Designing a minibinder for a DUF3168 domain-containing protein

How can a binder cover a patch of leucine and valine when charged side chains stand all around it? This site, made of strands and nearby loops, mixes nonpolar groups with arginines and glutamates, so a partner must fit the first without stranding or repelling the rest. The target is a DUF3168 domain-containing protein from Pseudomonadota, and the sequence shown may be just one domain of it.

Target: MSAERSFHAALLAGLRAGLGAQVNAIVQGPSATAAAPYVELGELLAGDWSTKDAAGRELRSLVLIRDGSDVPDRAQALGDAAEAALSSLGPALGDWRLVSLVLIRRRLVRERPGWLVLLEHRARLLAG

Starting binder: SESRAEIAAELRFLFRLLFRRFRGNREETERIMRELVKDDPEAQEIFAEFLRFIDANGGEQYLQ

The predicted pose of the binder on its target:
């Protein structure tokens, strides 16, 4: 299985385990029908990160958390839970090792109505 | 450290993803992108260049 597919599956499983009881849906890509609060996992950006001796991939992910409350508190708590869930991933992801997973950016943004939390991570994986 | 080309690729990817998320609403997508890069002057410059490129190359049709 590719690094992209392995990491995407692990992300989704981790988000479901960590947030599934707190949200109405965890969706892959845009959804017209998901009711807030929900989590959306976007497609991955992939690049080569091979070493001299091992195949490697660098992946960039964006997790979006939408909440409909007038105040941002639940969106922020869900953001915290998502970070915690992702910090628990790996290190073994099938045929791949998760070498690092780094939060690049976290942003809270006003959506009228409600709030959006965006979490951007960078993952680095090596085969073996 | 990321190269300028790698940053540009990341920003194009994020923009297209958010553009689909907001059902083609460019103004809302730009607002979110500005929040994403607000603390990074190099990314801000590259994002501005990307928007000029879109405008020069057929506008929103290029974002599919």
């Amino acid at each position: 299985m590719s690094a992209e597919r392995s990491f995407h599956a692990a992300l989704l499983a981790g988000l479901r385990a960590g947030l599934g009881a707190q949200v109405n849906a965890i969706v892959q890509g845009p959804s017209a029908t998901a009711a807030a609060p929900y989590v959306e996992l976007g497609e991955l950006l992939a690049g080569d990160w091979s070493t001299k001796d091992a195949a490697g991939r660098e992946l960039r992910s964006l997790v979006l958390i939408r909440d409909g409350s007038d105040v941002p508190d639940r969106a922020q708590a869900l953001g915290d839970a998502a970070e915690a869930a992702l910090s628990s991933l790996g290190p073994a992801l099938g045929d791949w090792r998760l070498v690092s997973l780094v939060l690049i950016r976290r942003r809270l943004v006003r959506e009228r109505p409600g709030w959006l939390v965006l979490l951007e991570h960078r993952a680095r994986l090596l085969a073996g | 450290s990321e190269s300028r080309a790698e940053i540009a690729a990341e920003l194009r990817f994020l923009f297209r993803l958010l553009f689909r998320r907001f059902r083609g609403n460019r103004e809302e997508t730009e607002r979110i992108m500005r929040e994403l890069v607000k603390d990074d002057p190099e990314a801000q410059e590259i994002f501005a260049e990307f928007l000029r490129f879109i405008d020069a190359n057929g506008g929103e049709q290029y974002l599919q």

The binder has 64 residues and faces the target mainly with its first two helices. All structures here are models, so every effect on binding is a prediction, not a measurement. Each trial makes one substitution in the reference, the best design so far, which to begin with is the starting binder.

1. What does I to V at position 54, in the binder's third helix, do? It is predicted to be neutral. Neither side chain makes steady contact with the target, so removing a carbon here leaves the interface little to gain or lose. The reference keeps I54.

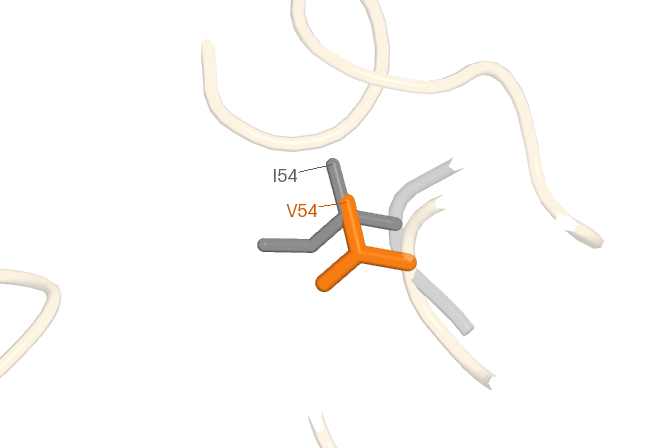
I to V at binder position 54, with the old side chain in gray and the new in orange; target residues, blue in these close-ups, are too distant to appear. Each close-up shows one of several predicted models, with close polar atoms joined by dashes; a bond that most other predictions lack is treated as absent in the text.

2. How does the first helix take A to W at position 9? The variant is predicted to bind far worse. The alanine only grazes target L45, and with tryptophan the complex cannot be modeled with confidence. A large, rigid ring may be hard to accommodate beside the target's surface, though that is only an inference. A9 stays.

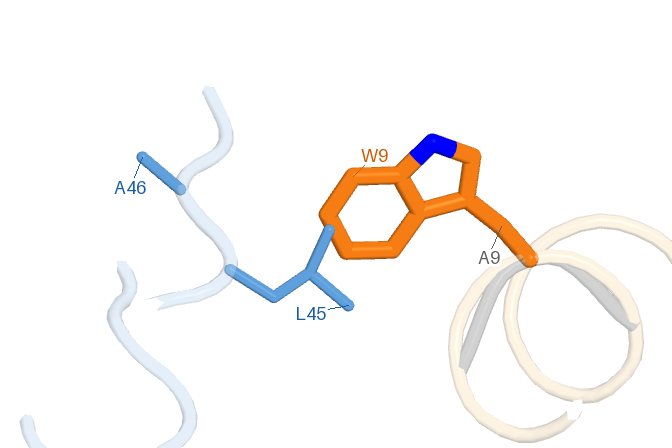
A to W at binder position 9, with the variant laid onto the earlier design's pose beside target L45 and A46.

3. What follows from L to V at position 36, in the second helix? The substitution is predicted to be deleterious and is dropped. L36 rests against target L118 and makes backbone hydrogen bonds with target R105 and R107, whereas the valine variant has no reliable placement. In this arrangement, the shorter side chain may fail to reach L118.

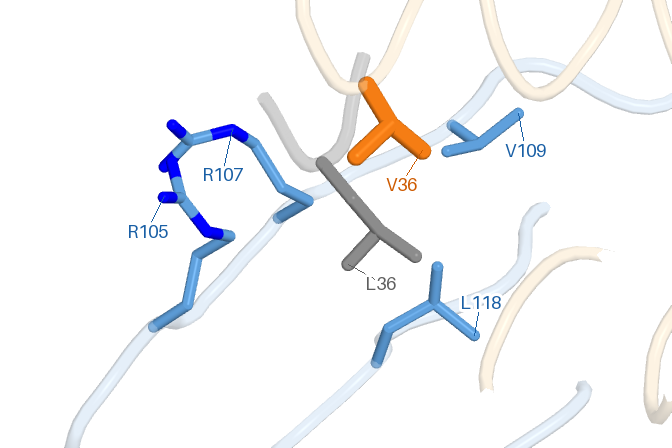
L to V at binder position 36, with target R105, R107, V109 and L118.

4. What about reversing a charge near the binder's N terminus, with E to R at position 2? Binding is predicted to be far worse. E2 forms a salt bridge with target R60, and once it is replaced the model no longer settles on a binding mode. Arginine would put positive charge beside positive charge, a plausible source of the penalty. E2 is retained.

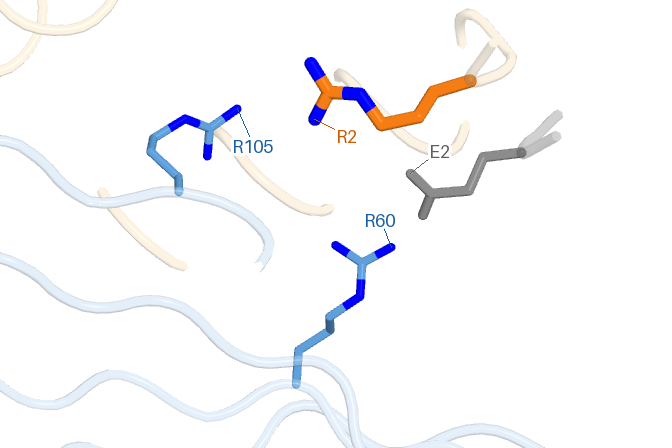
E to R at binder position 2, with target R60 and R105.

5. How does E to A at position 35, in the second helix, fare? This design is predicted to bind worse, so E35 remains. The glutamate lies against target V109 and makes a backbone hydrogen bond with target R107; the alanine variant's position on the target is uncertain. Alanine has the same backbone, which suggests that the loss lies in the side chain. Even a charged residue has nonpolar carbons with which to cover a valine.

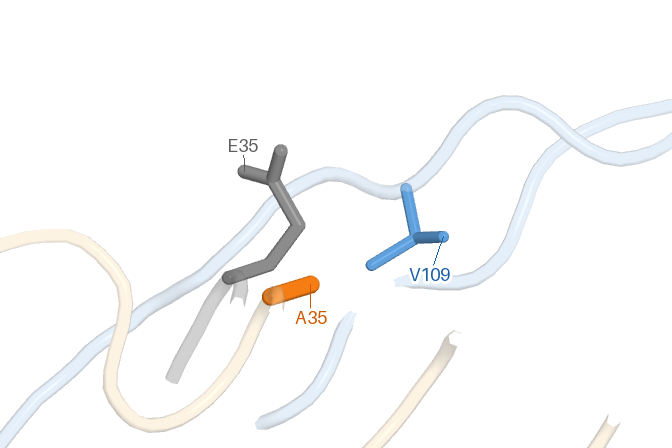
E to A at binder position 35, beside target V109.

6. What comes of E to R at position 10, in the first helix? It is predicted to be deleterious. E10 forms salt bridges with target R60 and R105, while also pressing against the like-charged target E120. Arginine might suit E120, but it would face the target's arginines, and no dependable complex emerges. The positive neighbors appear to matter more, and the reference is unchanged.

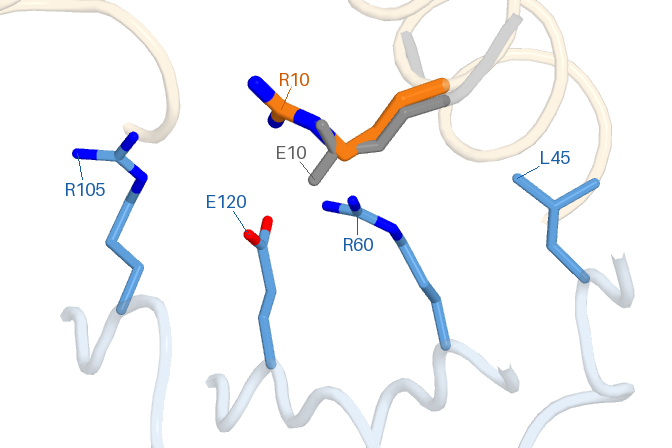
E to R at binder position 10, with target L45, R60, R105 and E120.

7. What is the effect of F to L at position 13, about a turn along the same helix? The leucine variant is predicted to bind worse. F13 spreads over target E43, L44 and L45, and without it the binder cannot be placed reliably. Leucine is also hydrophobic, but it probably covers this stretch less well than a broad aromatic ring. F13 is kept.

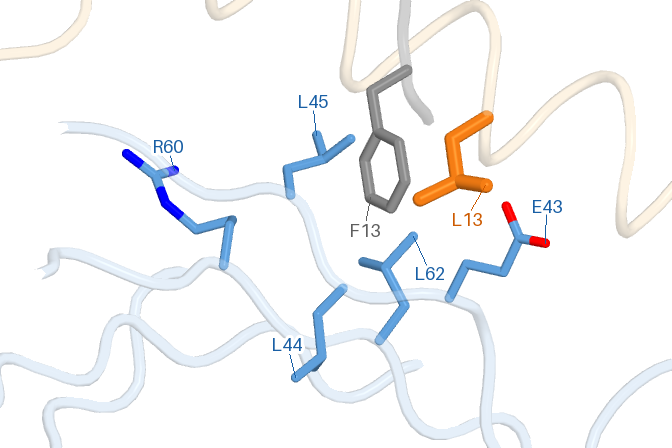
F to L at binder position 13, with target E43, L44, L45, R60 and L62.

8. And if a charge is simply removed, with E to Q at position 10? This is predicted to be deleterious as well. Glutamine keeps nearly the same shape but cannot form the salt bridges to target R60 and R105, and the modeled complex is again uncertain. Taken with trial 6, this suggests that the negative charge itself is useful, despite nearby target E120. E10 stays.

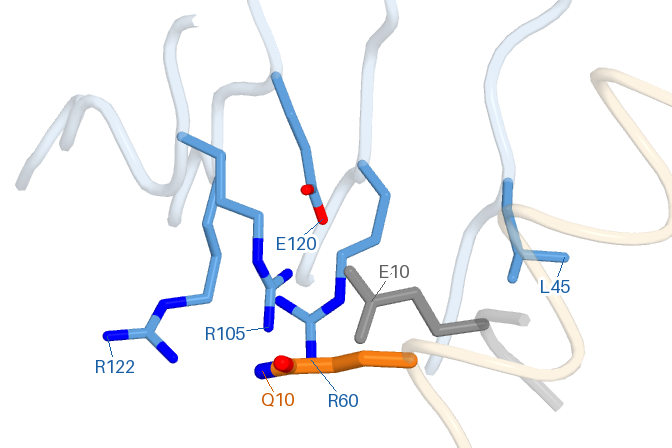
E to Q at binder position 10, with target L45, R60, R105, E120 and R122.

9. What does R to H at position 21, late in the first helix, bring? The variant is predicted to bind far better and becomes the reference. R21 forms salt bridges with target E40 and E111, hydrogen bonds to Y38 and touches L64, but it also sits near the target's positive R66. H21 nestles against target G29, P30, E40, G42 and L64, and hydrogen bonds to E40. A compact, largely uncharged ring seems to suit this spot, keeping a polar link while avoiding the repulsion.

The whole binder also shifts. Its L14 gains packing against target R105 and L118, and its L17 against target L45. Meanwhile, binder E2 loses its salt bridge with R60, and binder F13 leaves E43 and L44. The predicted gain may therefore owe as much to the new seating as to the histidine's own contacts.

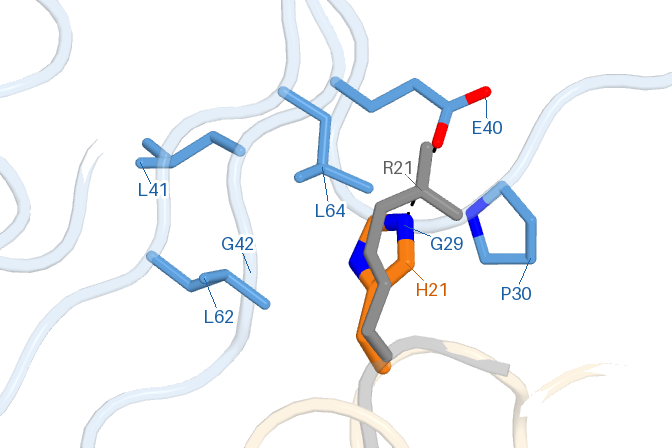
R to H at binder position 21, with the old binder laid onto the new pose and target G29, P30, E40, L41, G42, L62 and L64 drawn.

10. In this new pose, how does E to R at position 35 turn out? It is predicted to be beneficial and is carried forward. Like the glutamate, R35 lies against target V109, and it adds a hydrogen bond to the backbone of target R110, although binder L36 loses its backbone bond to R107. Arginine apparently supplies the nonpolar stem that alanine lacks, plus a tip that can donate a hydrogen bond.

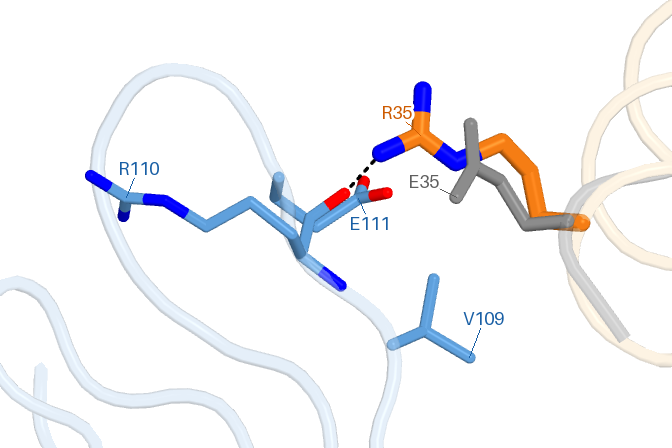
E to R at binder position 35, with target V109, R110 and E111.

11. Does E to D at position 60, in a loop near the binder's C terminus, matter? The substitution is predicted to be neutral. The charge is preserved and neither acid has a lasting contact with the target, which fits the lack of effect. The reference keeps E60.

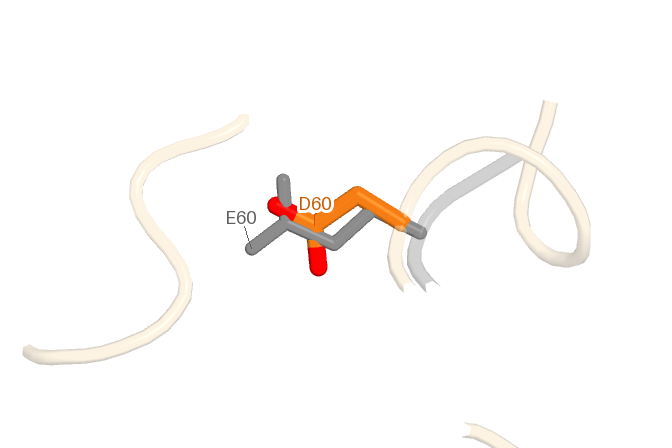
E to D at binder position 60, with no target residue near enough to draw.

12. What happens with an isomer, L to I at position 17 in the first helix? This variant is predicted to bind far worse. L17 now packs against target L45, R60, S61, L62 and E120, and isoleucine keeps all of these except E120. Binder L14 also loses target R105 and L118, and binder H21 loses target L62. New salt bridges, from binder E2 to R105 and binder R35 to E111, evidently do not compensate. Branching closer to the backbone may disturb how the helix sits, and L17 is retained.

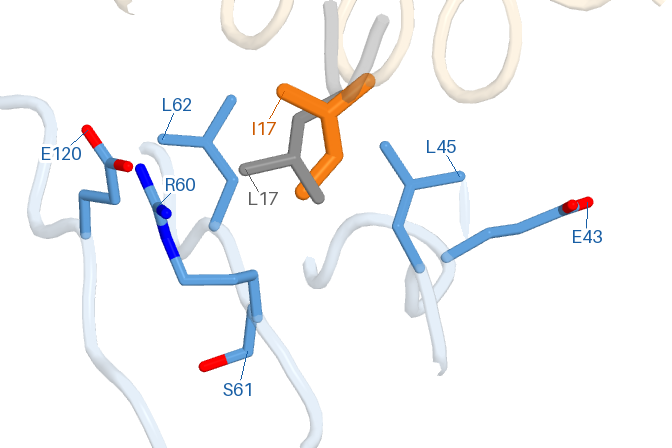
L to I at binder position 17, with target E43, L45, R60, S61, L62 and E120.

13. What does a larger ring do, with F to W at position 13? The variant is predicted to bind about as well as the reference. In the shifted pose, F13 lies against target R60. Tryptophan keeps that contact and reaches target L45, while binder R35 gains a salt bridge with target E111. Either aromatic seems to serve, but added contacts bring no clear advantage, so F13 stays.

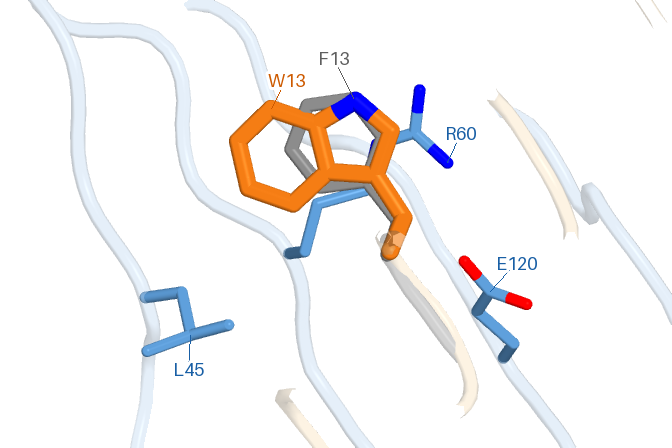
F to W at binder position 13, with target L45, R60 and E120.

14. What results from L to F at position 36? It is predicted to be strongly deleterious and is discarded. L36 now packs against target R107 and V109, whereas phenylalanine lies against R105 and R107. Binder L14 loses target R105, and the salt bridge from binder R35 to target E111 appears again. These exchanges alone do not explain so large a drop, though the ring may be too bulky for the helix to sit well.

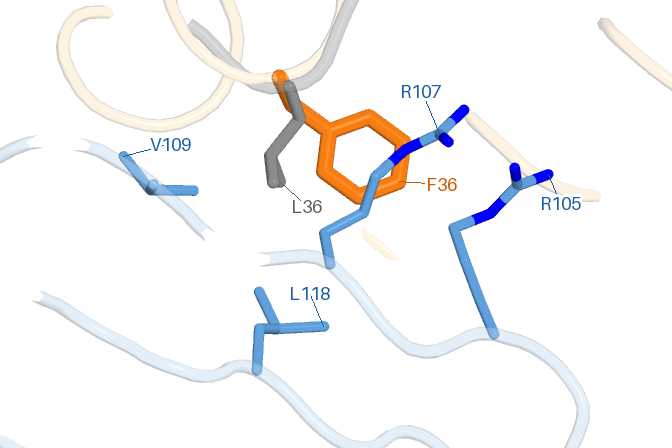
L to F at binder position 36, with target R105, R107, V109 and L118.

15. How does L to V at position 36 fare with H21 and R35 in place? Now the variant is predicted to bind better, and it becomes the reference. V36 keeps target R107 and lets go of V109. Binder L14 trades target R105 for L62 and R107, and binder E2 gains a salt bridge with R105. Binder E10 loses its bridge to R60 but also escapes the like charge of target E120.

The smaller side chain may allow the neighboring residues to settle more favorably. In trial 3, the leucine being replaced rests on target L118, a contact it no longer has after the shift. That could explain why the same substitution has opposite predicted effects.

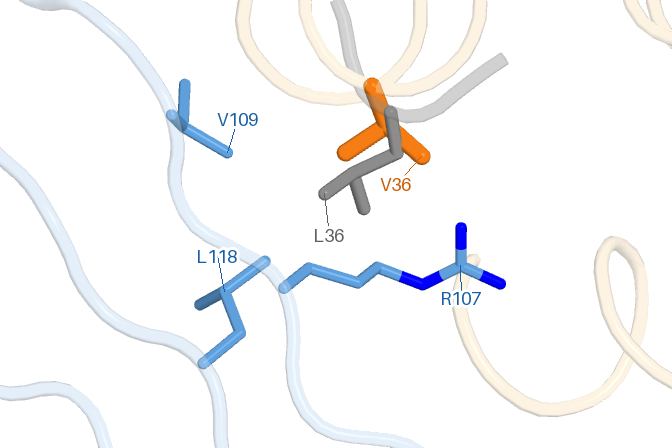
L to V at binder position 36, with target R107, V109 and L118.

16. What does shortening an acid do, with E to D at position 2? It is predicted to be neutral, and E2 remains. The glutamate forms a salt bridge with target R105, while aspartate makes no persistent contact. This particular bridge thus seems dispensable. Together with trial 4, the result suggests that keeping the charge negative matters more than reaching a specific partner.

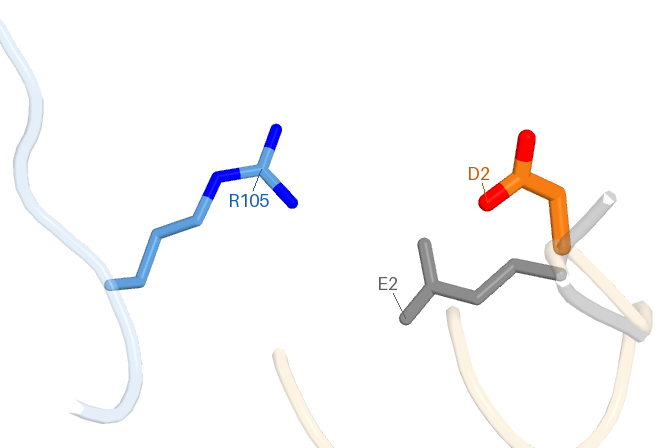
E to D at binder position 2, beside target R105.

17. With V36 in place, what does L to I at position 17 do? The variant is again predicted to bind worse, though by less than in trial 12. Isoleucine holds target L45, S61 and L62 but loses R60 and E120, and binder L14 comes away from target L62. In both backgrounds, isoleucine misses E120 and loosens the packing of L14, which points to a need for leucine's shape. L17 stays.

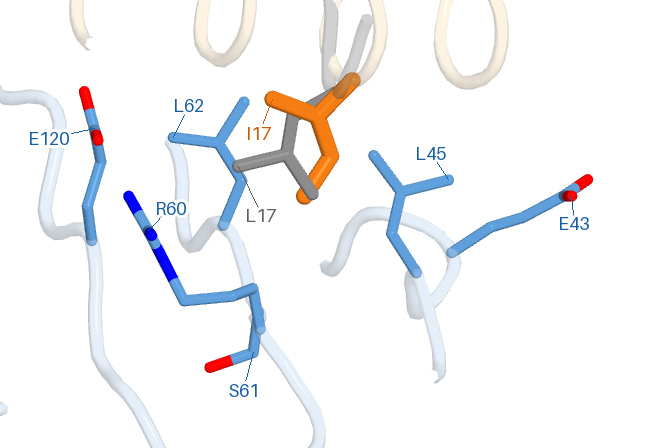
L to I at binder position 17, with target E43, L45, R60, S61, L62 and E120.

The best design overall is the reference from trial 15. It carries R to H at position 21, E to R at position 35 and L to V at position 36. Its interface is modeled with confidence, and it is predicted to bind far better than the starting binder.

Final binder: SESRAEIAAELRFLFRLLFRHFRGNREETERIMRRVVKDDPEAQEIFAEFLRFIDANGGEQYLQ

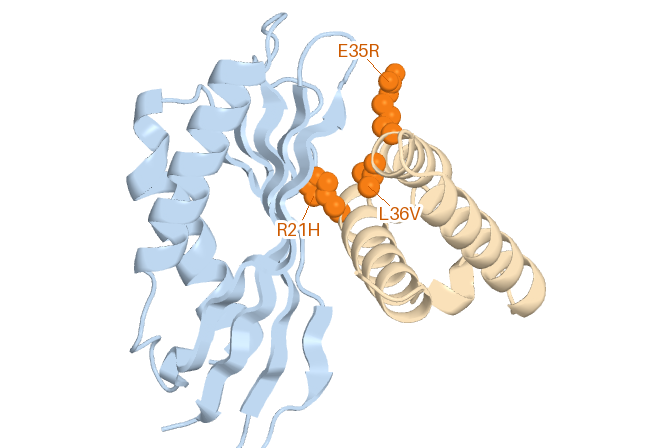
The whole final complex, with the target in pale blue, the binder in pale orange and the side chains that differ from the start as orange spheres.

So what does this target want from a binder? Along the first helix, the predictions favor leucine at position 17, set among target L45, R60, S61, L62 and E120. Binder L14 and L18 join it on L62, though neither is varied here. Position 13 does best with an aromatic ring, either F or W. At position 21, the predictions favor histidine, which fits beside target P30 and L64 and hydrogen bonds to E40.

On the second helix, they favor arginine at position 35, long enough to lie on target V109 and reach the backbone of R110. Position 36 prefers a small hydrophobic side chain against target R107, but only in the background with H21 and R35. Acids are favored at binder positions 2 and 10, near target R60 and R105, while conservative changes at the distant positions 54 and 60 make little difference.

In the starting pose, the predictions argue against arginine at binder positions 2 and 10, glutamine at 10, tryptophan at 9, leucine at 13 and alanine at 35. In the shifted pose, the side chains to avoid are isoleucine at 17 and phenylalanine at 36.